User: The target is a putative transcriptional regulator from Lacticaseibacillus paracasei.

Target sequence: MNERVLGHFLRYKRTHADRAKFDVPDIKHRTPGLTRDEVATLANVSTDWYTRIEQGRTGVSASADVLRDLCKTLKLNQAETNYIFNLAEEIPPTTDQSTSYDSVQRFVDEQMPNPAFALDQNLTVVAANKMYTAILWQLF

Starting binder: SRLSLETLRRGAQTIGDINYAQGGYLSPAEERVAEILIRQLKKYPDSDLAKFLIEELERYLREARANRQ

Predicted complex (target, then binder):
Amino acid sequence: MNERVLGHFLRYKRTHADRAKFDVPDIKHRTPGLTRDEVATLANVSTDWYTRIEQGRTGVSASADVLRDLCKTLKLNQAETNYIFNLAEEIPPTTDQSTSYDSVQRFVDEQMPNPAFALDQNLTVVAANKMYTAILWQLF
Amino acid sequence: SRLSLETLRRGAQTIGDINYAQGGYLSPAEERVAEILIRQLKKYPDSDLAKFLIEELERYLREARANRQ
Repeated sequence: MNERVLGHFLRYKRTHADRAKFDVPDIKHRTPGLTRDEVATLANVSTDWYTRIEQGRTGVSASADVLRDLCKTLKLNQAETNYIFNLAEEIPPTTDQSTSYDSVQRFVDEQMPNPAFALDQNLTVVAANKMYTAILWQLF
Repeated sequence: SRLSLETLRRGAQTIGDINYAQGGYLSPAEERVAEILIRQLKKYPDSDLAKFLIEELERYLREARANRQ
């Protein structure tokens, strides 16, 4: 499951990439974004392997080092990099300091009656309102 | 004010995990959570991550609604 979402996100970033920011040929009549060959070349991996990762194929995985290289190749920001590593169940290379959680709890409570919650970088719930808790309780 | 993007990302991933575990189904309450997440993610119009997560949540909602009918 997470392999499919990870592959889908990589494809999303690849197809929405601004070619001018990458060391690739200027091909004006092509679909926007990078080709799989271009990403594989820039990340120093085989095109066949990269294609299998994008497709979310079972039994194909990327090491933390390869994921780091892909994130750098696609010029992902920290939020996007964290997302990729969370989908792959790896520890992200950099962890930002969290803001004060007391103000976060107040904000989450102000969303009532709408369900709202907040997590930190370790997937620990740091704030949740009563509507979200009631809904979550029904799921488990 | 708005929820942080990281909070919304984790919520979207949780809804996706629930949808998968339930065979493409979401309860009405889970659908309401997904709709709230989409509304909050739209407050990040310049974020590719937010745009992607909206598309994924909308797909989960379409699947769940189709399965209910």

All structures and binding effects here are computed estimates, untested by experiment.

The first candidate swaps the binder's Thr7Glu + Gln13Leu + Leu49Phe + Glu55Met. Gln13 rests on target Leu87, Leu49 on target Phe9, Ala79 and Tyr83, and Glu55 grazes target Tyr12. Is binding tighter or looser?

Advisor: Much looser, the predictions say, with no reliable placement on the target. Phenylalanine may crowd Leu49's site, but any of the swaps could be responsible.

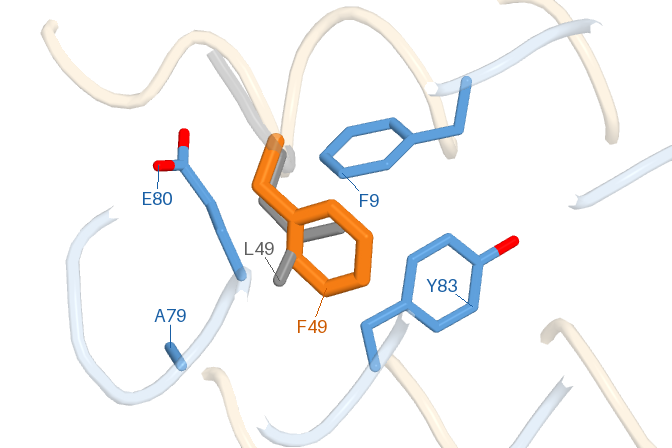
Leu49Phe overlaid on the earlier pose near target Phe9, Ala79 and Tyr83, with the old side chain gray, the new orange and the target blue. In every panel, a dashed line is a polar contact in that particular model; only those that persist from model to model count as bonds in the text.

User: Claim: Arg2Glu + Leu3Pro + Lys51Glu + Arg59Lys improves on the starting binder, still the current lead. Lys51 brushes target Tyr12, and Arg59 sits near the like-charged target Arg4. Agree or disagree?

Advisor: Disagree; predicted binding is far worse. No dependable pose emerges, so contacts cannot explain why.

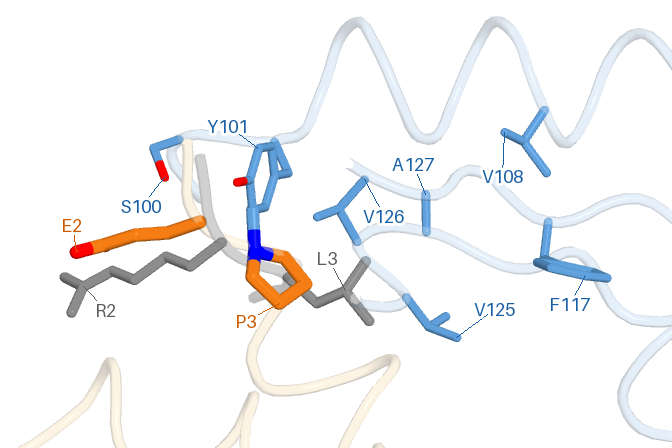
Leu3Pro and Arg2Glu near target Tyr101, Phe117 and Val125.

User: Gly16, in the binder's first helix, just reaches target Met1. If we make Gly16Asp, do we lose affinity?

Advisor: No, predicted affinity is kept. The binder shifts, Asp16 forms a salt bridge with target Arg4, and Gln13 hydrogen-bonds to target Asn2. An exposed ion pair may barely repay the water it displaces. The swap is not adopted.

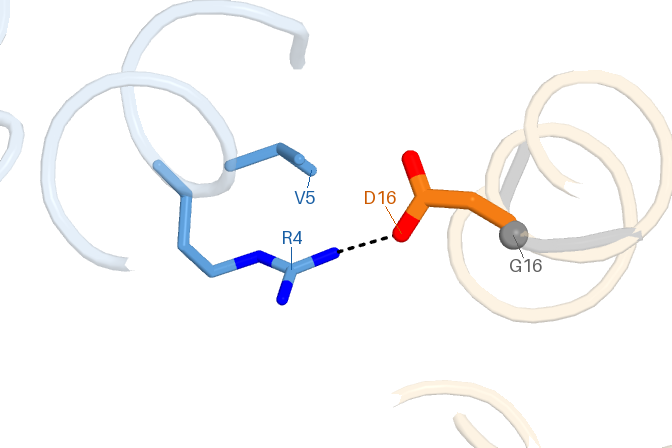
Gly16Asp near target Arg4 and Val5, with the old binder overlaid on the new pose.

User: I'm curious whether Leu3Lys + Ala29Trp + Glu30Gln + Glu56Arg holds the target more firmly. Ala29 lies against target Ile135, and Glu56 skims target Val5 and His8.

Advisor: No, far less firmly in the model, which finds no convincing pose. Tryptophan may be too bulky there, though it is not tested alone.

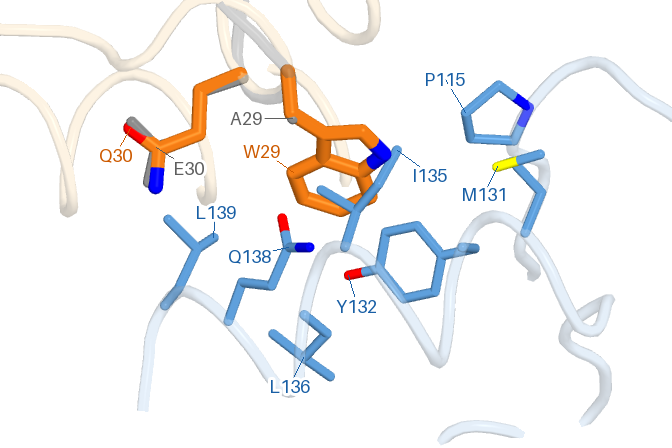
Ala29Trp and Glu30Gln overlaid on the earlier pose near target Pro115 and Ile135.

User: Does Glu56Asp alone, shortening that lightly touching side chain in the third helix, tighten or loosen binding?

Advisor: It is predicted to loosen it greatly, leaving the placement uncertain. Aspartate keeps the charge but has less reach and suits helices less well, which may matter here.

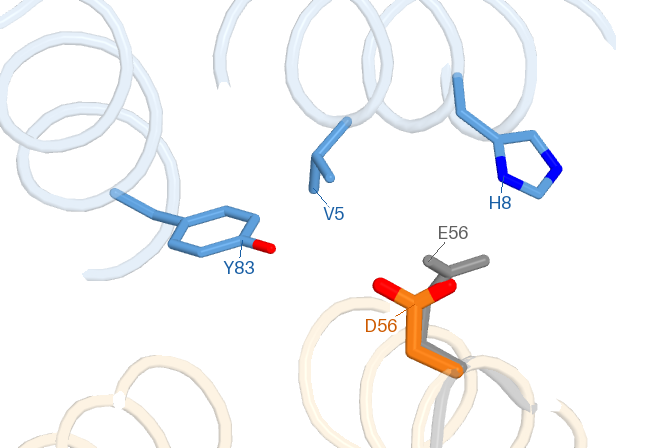
Glu56Asp overlaid on the earlier pose near target Val5, His8 and Tyr83.

User: Claim: Leu3Met makes a better binder. Leu3, in the opening loop, has no lasting target contact. Agree?

Advisor: Agree, it is predicted to bind better and becomes the current lead. The pose moves, but Met3 has no lasting contact either, so the gain is unexplained.

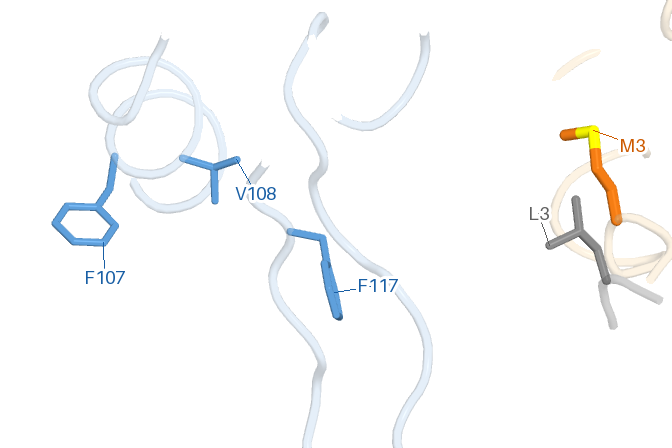
Leu3Met near target Phe107, Val108 and Phe117.

User: In this lead, Glu56 only brushes target His8. If we make Glu56Asp now, do we lose affinity?

Advisor: Yes, computed affinity falls steeply, again without a trustworthy pose. The repeat suggests that this position matters more than its faint contact implies.

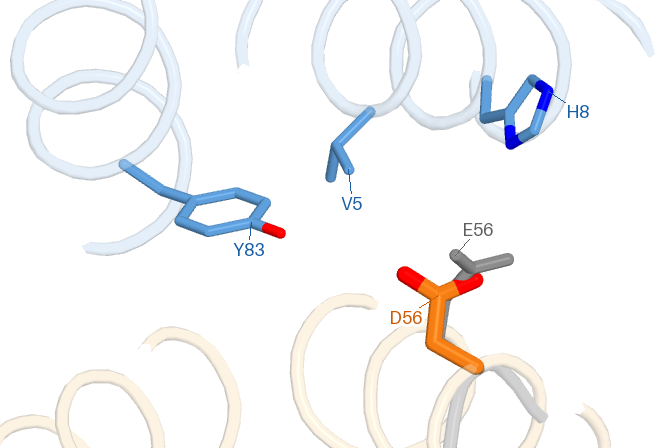
Glu56Asp overlaid on the earlier pose beside target Val5, His8 and Tyr83.

User: Does Arg9Ala leave the target more firmly bound? Arg9, in the first helix, leans on target Tyr83.

Advisor: Yes, more firmly by prediction, and it joins the current lead. Ala9 still meets Tyr83, while in the shifted pose Gln13 regains target Leu87 and Leu49 adds target Glu80. A small, helix-friendly residue probably lets the binder sit closer.

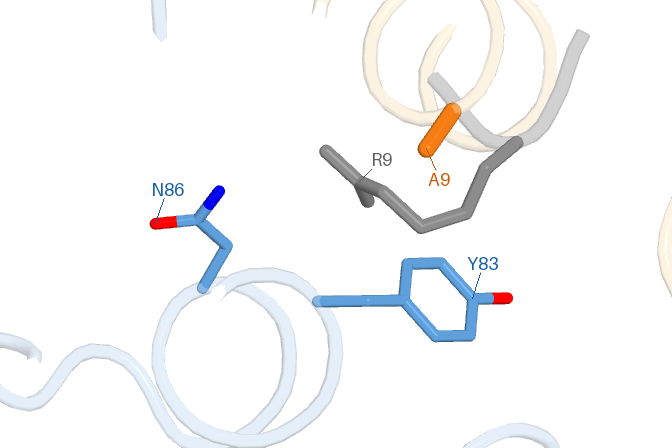
Arg9Ala near target Tyr83 and Asn86.

User: Is Thr14Glu + Asp17Gln + Arg39Glu + Glu55Gln tighter or looser? Thr14 rests on target Leu119, Asp17 grazes target Asn2 and Leu123, and Glu55 grazes target Tyr12.

Advisor: Tighter in the model, so all four carry forward. The binder repositions and Glu14 lies against target Met112. Gln17 and Gln55 touch only lightly, and Glu39 has no stable contact. Better helix formers at 14 and 17 may help, but no swap can be credited individually.

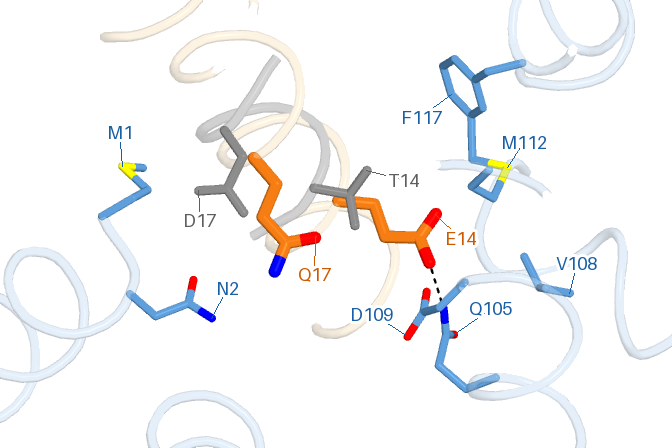
Thr14Glu and Asp17Gln near target Asn2, Val108 and Met112.

User: Claim: Val33Ile beats the current lead. Val33, in the second helix, now has no consistent target contact. Agree?

Advisor: Disagree; predicted binding is about equal, and valine stays. The pose shifts, but Ile33 only skims target Ile135, probably burying too little to matter.

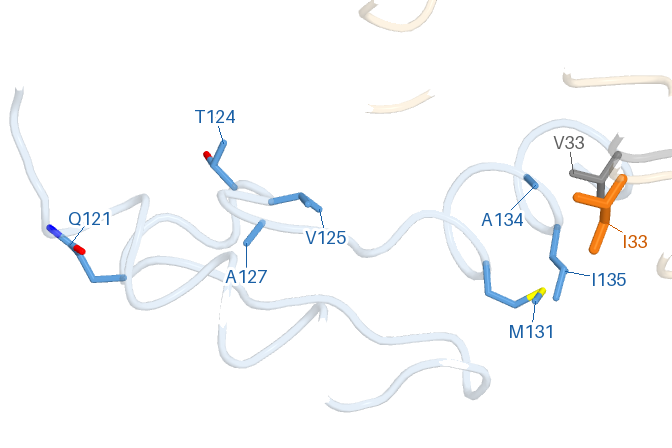
Val33Ile near target Met131, Ala134 and Ile135.

User: If we make Gln13Tyr + Ile18Leu + Ser27Gln + Val33Asn, do we lose affinity? Of these, only Gln13 touches the target, at Leu87.

Advisor: Yes, modelled affinity falls. Tyr13 keeps Leu87 and adds packing and a hydrogen bond with target Asn2, while the others stay unengaged. These contacts don't explain the loss, though asparagine could weaken the second helix.

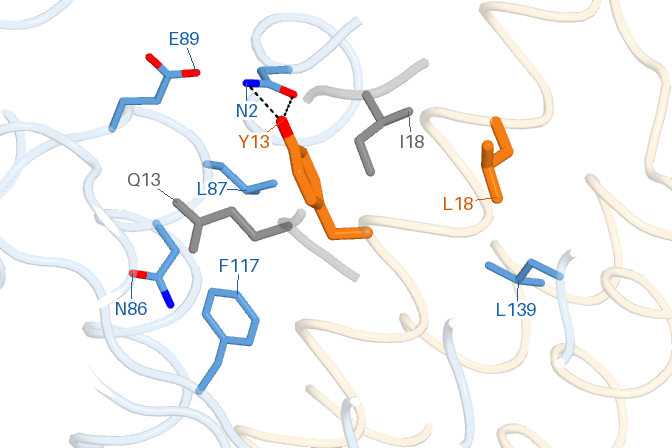
Gln13Tyr and Ile18Leu near target Asn2, Leu87 and Phe117.

User: I wonder whether Asn19Ser firms up binding. Asn19, in the first helix, has no regular target partner.

Advisor: No, the predicted hold is just as firm. The pose moves, but Ser19 finds no partner either, so the current lead stands.

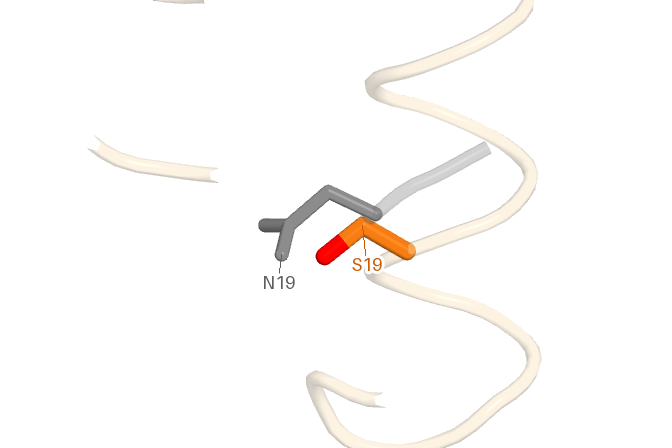
Asn19Ser, with no target residue close enough to draw.

User: Is Arg10Lys + Glu14Ile + Gly16Ile + Asp48Pro tighter or looser? Arg10 brushes target Asn86, Glu14 rests on target Met112, and Gly16 skims target Met1. Asp48 lies on target Tyr12 and pairs with target Lys13, near the like-charged target Glu80.

Advisor: Far looser, as computed. Ile16 gains target Met1 and Val5, but Lys10 disengages, Ile14 only grazes target Ala128, and Pro48 barely reaches Asp48's neighbors. Losing the salt bridge plausibly contributes.

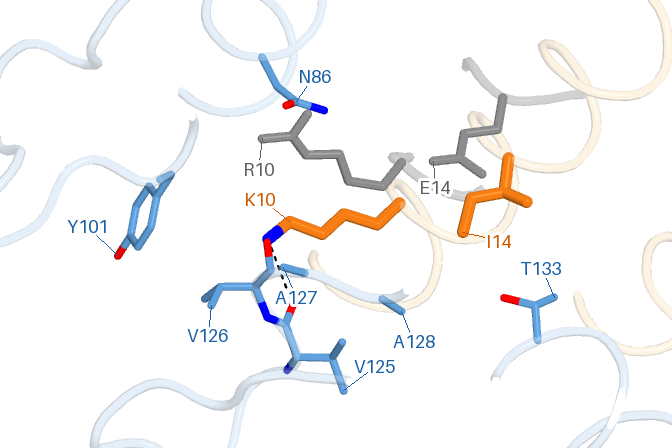
Arg10Lys and Glu14Ile near target Asn86, Val126 and Ala128.

User: Claim: Gln13Glu + Gly16Ile + Lys51Arg + Leu53Phe binds better. Gln13 sits on target Leu87 and Leu53 on target Tyr83, while Gly16 and Lys51 lightly touch target Met1 and Tyr12. Agree?

Advisor: Disagree; it is expected to bind far worse, with no credible pose. A charge beside Leu87 or extra bulk against Tyr83 could hurt, but the causes cannot be separated.

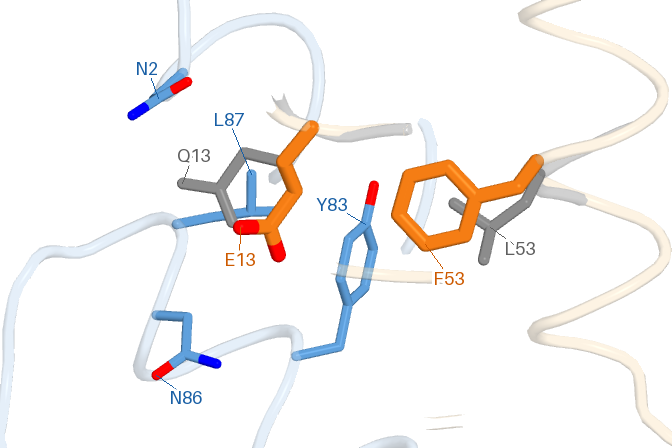
Gln13Glu and Leu53Phe overlaid on the earlier pose near target Tyr83 and Leu87.

User: If we make Arg2Met + Thr7Ala + Ile18Val + Glu30Asp, do we lose affinity? None of these residues touches the target consistently.

Advisor: No, we gain predicted affinity, giving a new lead. In the shifted pose, Met2 and Ser4 form backbone hydrogen bonds with target Val125, Met3 rests on that valine, and Ser4 and Ala7 meet target Val126. Asp30 makes a salt bridge with target Lys130, which Val18 brushes. The opening loop seems to pair with a target strand, likely helping, though the swaps share the credit.

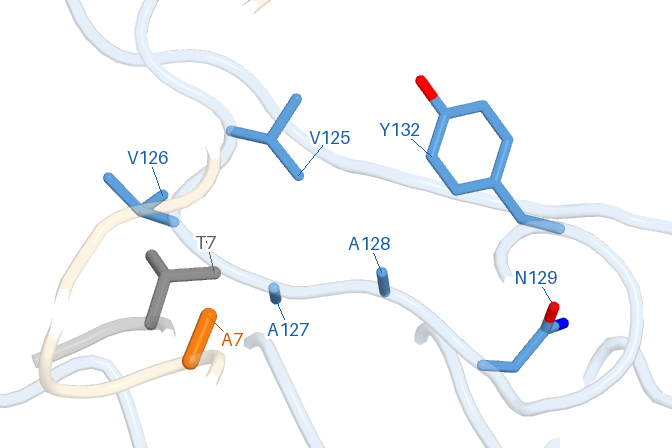
Thr7Ala near target Val125, Val126 and Ala127.

User: Does Asp30Glu + Gln40Tyr + Asp48Phe + Tyr60Phe hold the target more firmly? Asp30 and Asp48 pair with target Lys130 and Lys13, Gln40 grazes target Leu136, and Tyr60 rests on target Met1.

Advisor: No, much less firmly in the prediction. Phe48 lies against target Tyr12 and His16, but positions 30, 40 and 60 disengage. Both salt bridges and the backbone bonds to target Val125 vanish, probably outweighing the new packing.

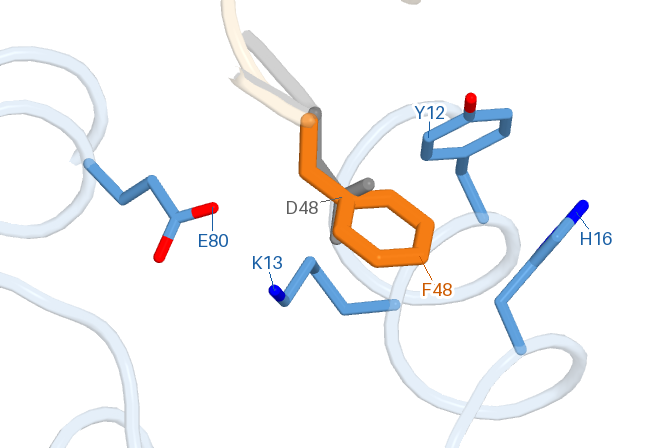
Asp48Phe near target Tyr12, Lys13, His16 and Glu80.

User: Which design is best overall?

Advisor: The lead that gained Arg2Met + Thr7Ala + Ile18Val + Glu30Asp, on top of Leu3Met, Arg9Ala and Thr14Glu + Asp17Gln + Arg39Glu + Glu55Gln. It has a confidently modelled interface and is predicted to bind far better than the start.

Its sequence: SMMSLEALARGAQEIGQVNYAQGGYLSPADERVAEILIEQLKKYPDSDLAKFLIQELERYLREARANRQ

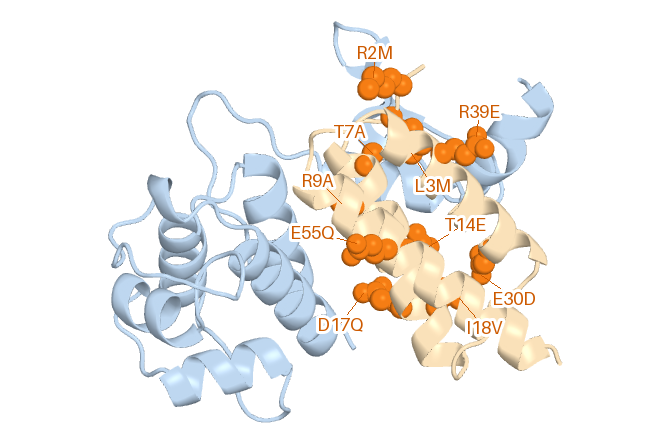
The final complex, with the target pale blue, the binder pale orange and changed side chains as orange spheres.

User: What does this target want from a binder?

Advisor: The predictions favor hydrophobic side chains on the third helix: Leu49, Phe52 and Leu53 cover target Tyr83, with Phe52 also reaching target Val5, His8, Phe9 and Tyr12. They favor a small residue at binder position 9, also facing Tyr83.

The best model adds backbone pairing of binder residues 2 and 4 with target Val125, Ala7 against target Val126, and nonpolar Val33 and Ile36 on target Thr133 and Ala134. Binder Tyr20 and Tyr60 meet target Met1, and Gln13 meets target Leu87. Complementary charges complete it: binder Asp48, Asp30 and Arg10 pair with target Lys13, Lys130 and Asp102.

Avoiding aspartate at binder position 56 is the clearest lesson. Added bulk at 29, 49 or 53 and removing the charge at 48 also look risky, though they appear only alongside other swaps.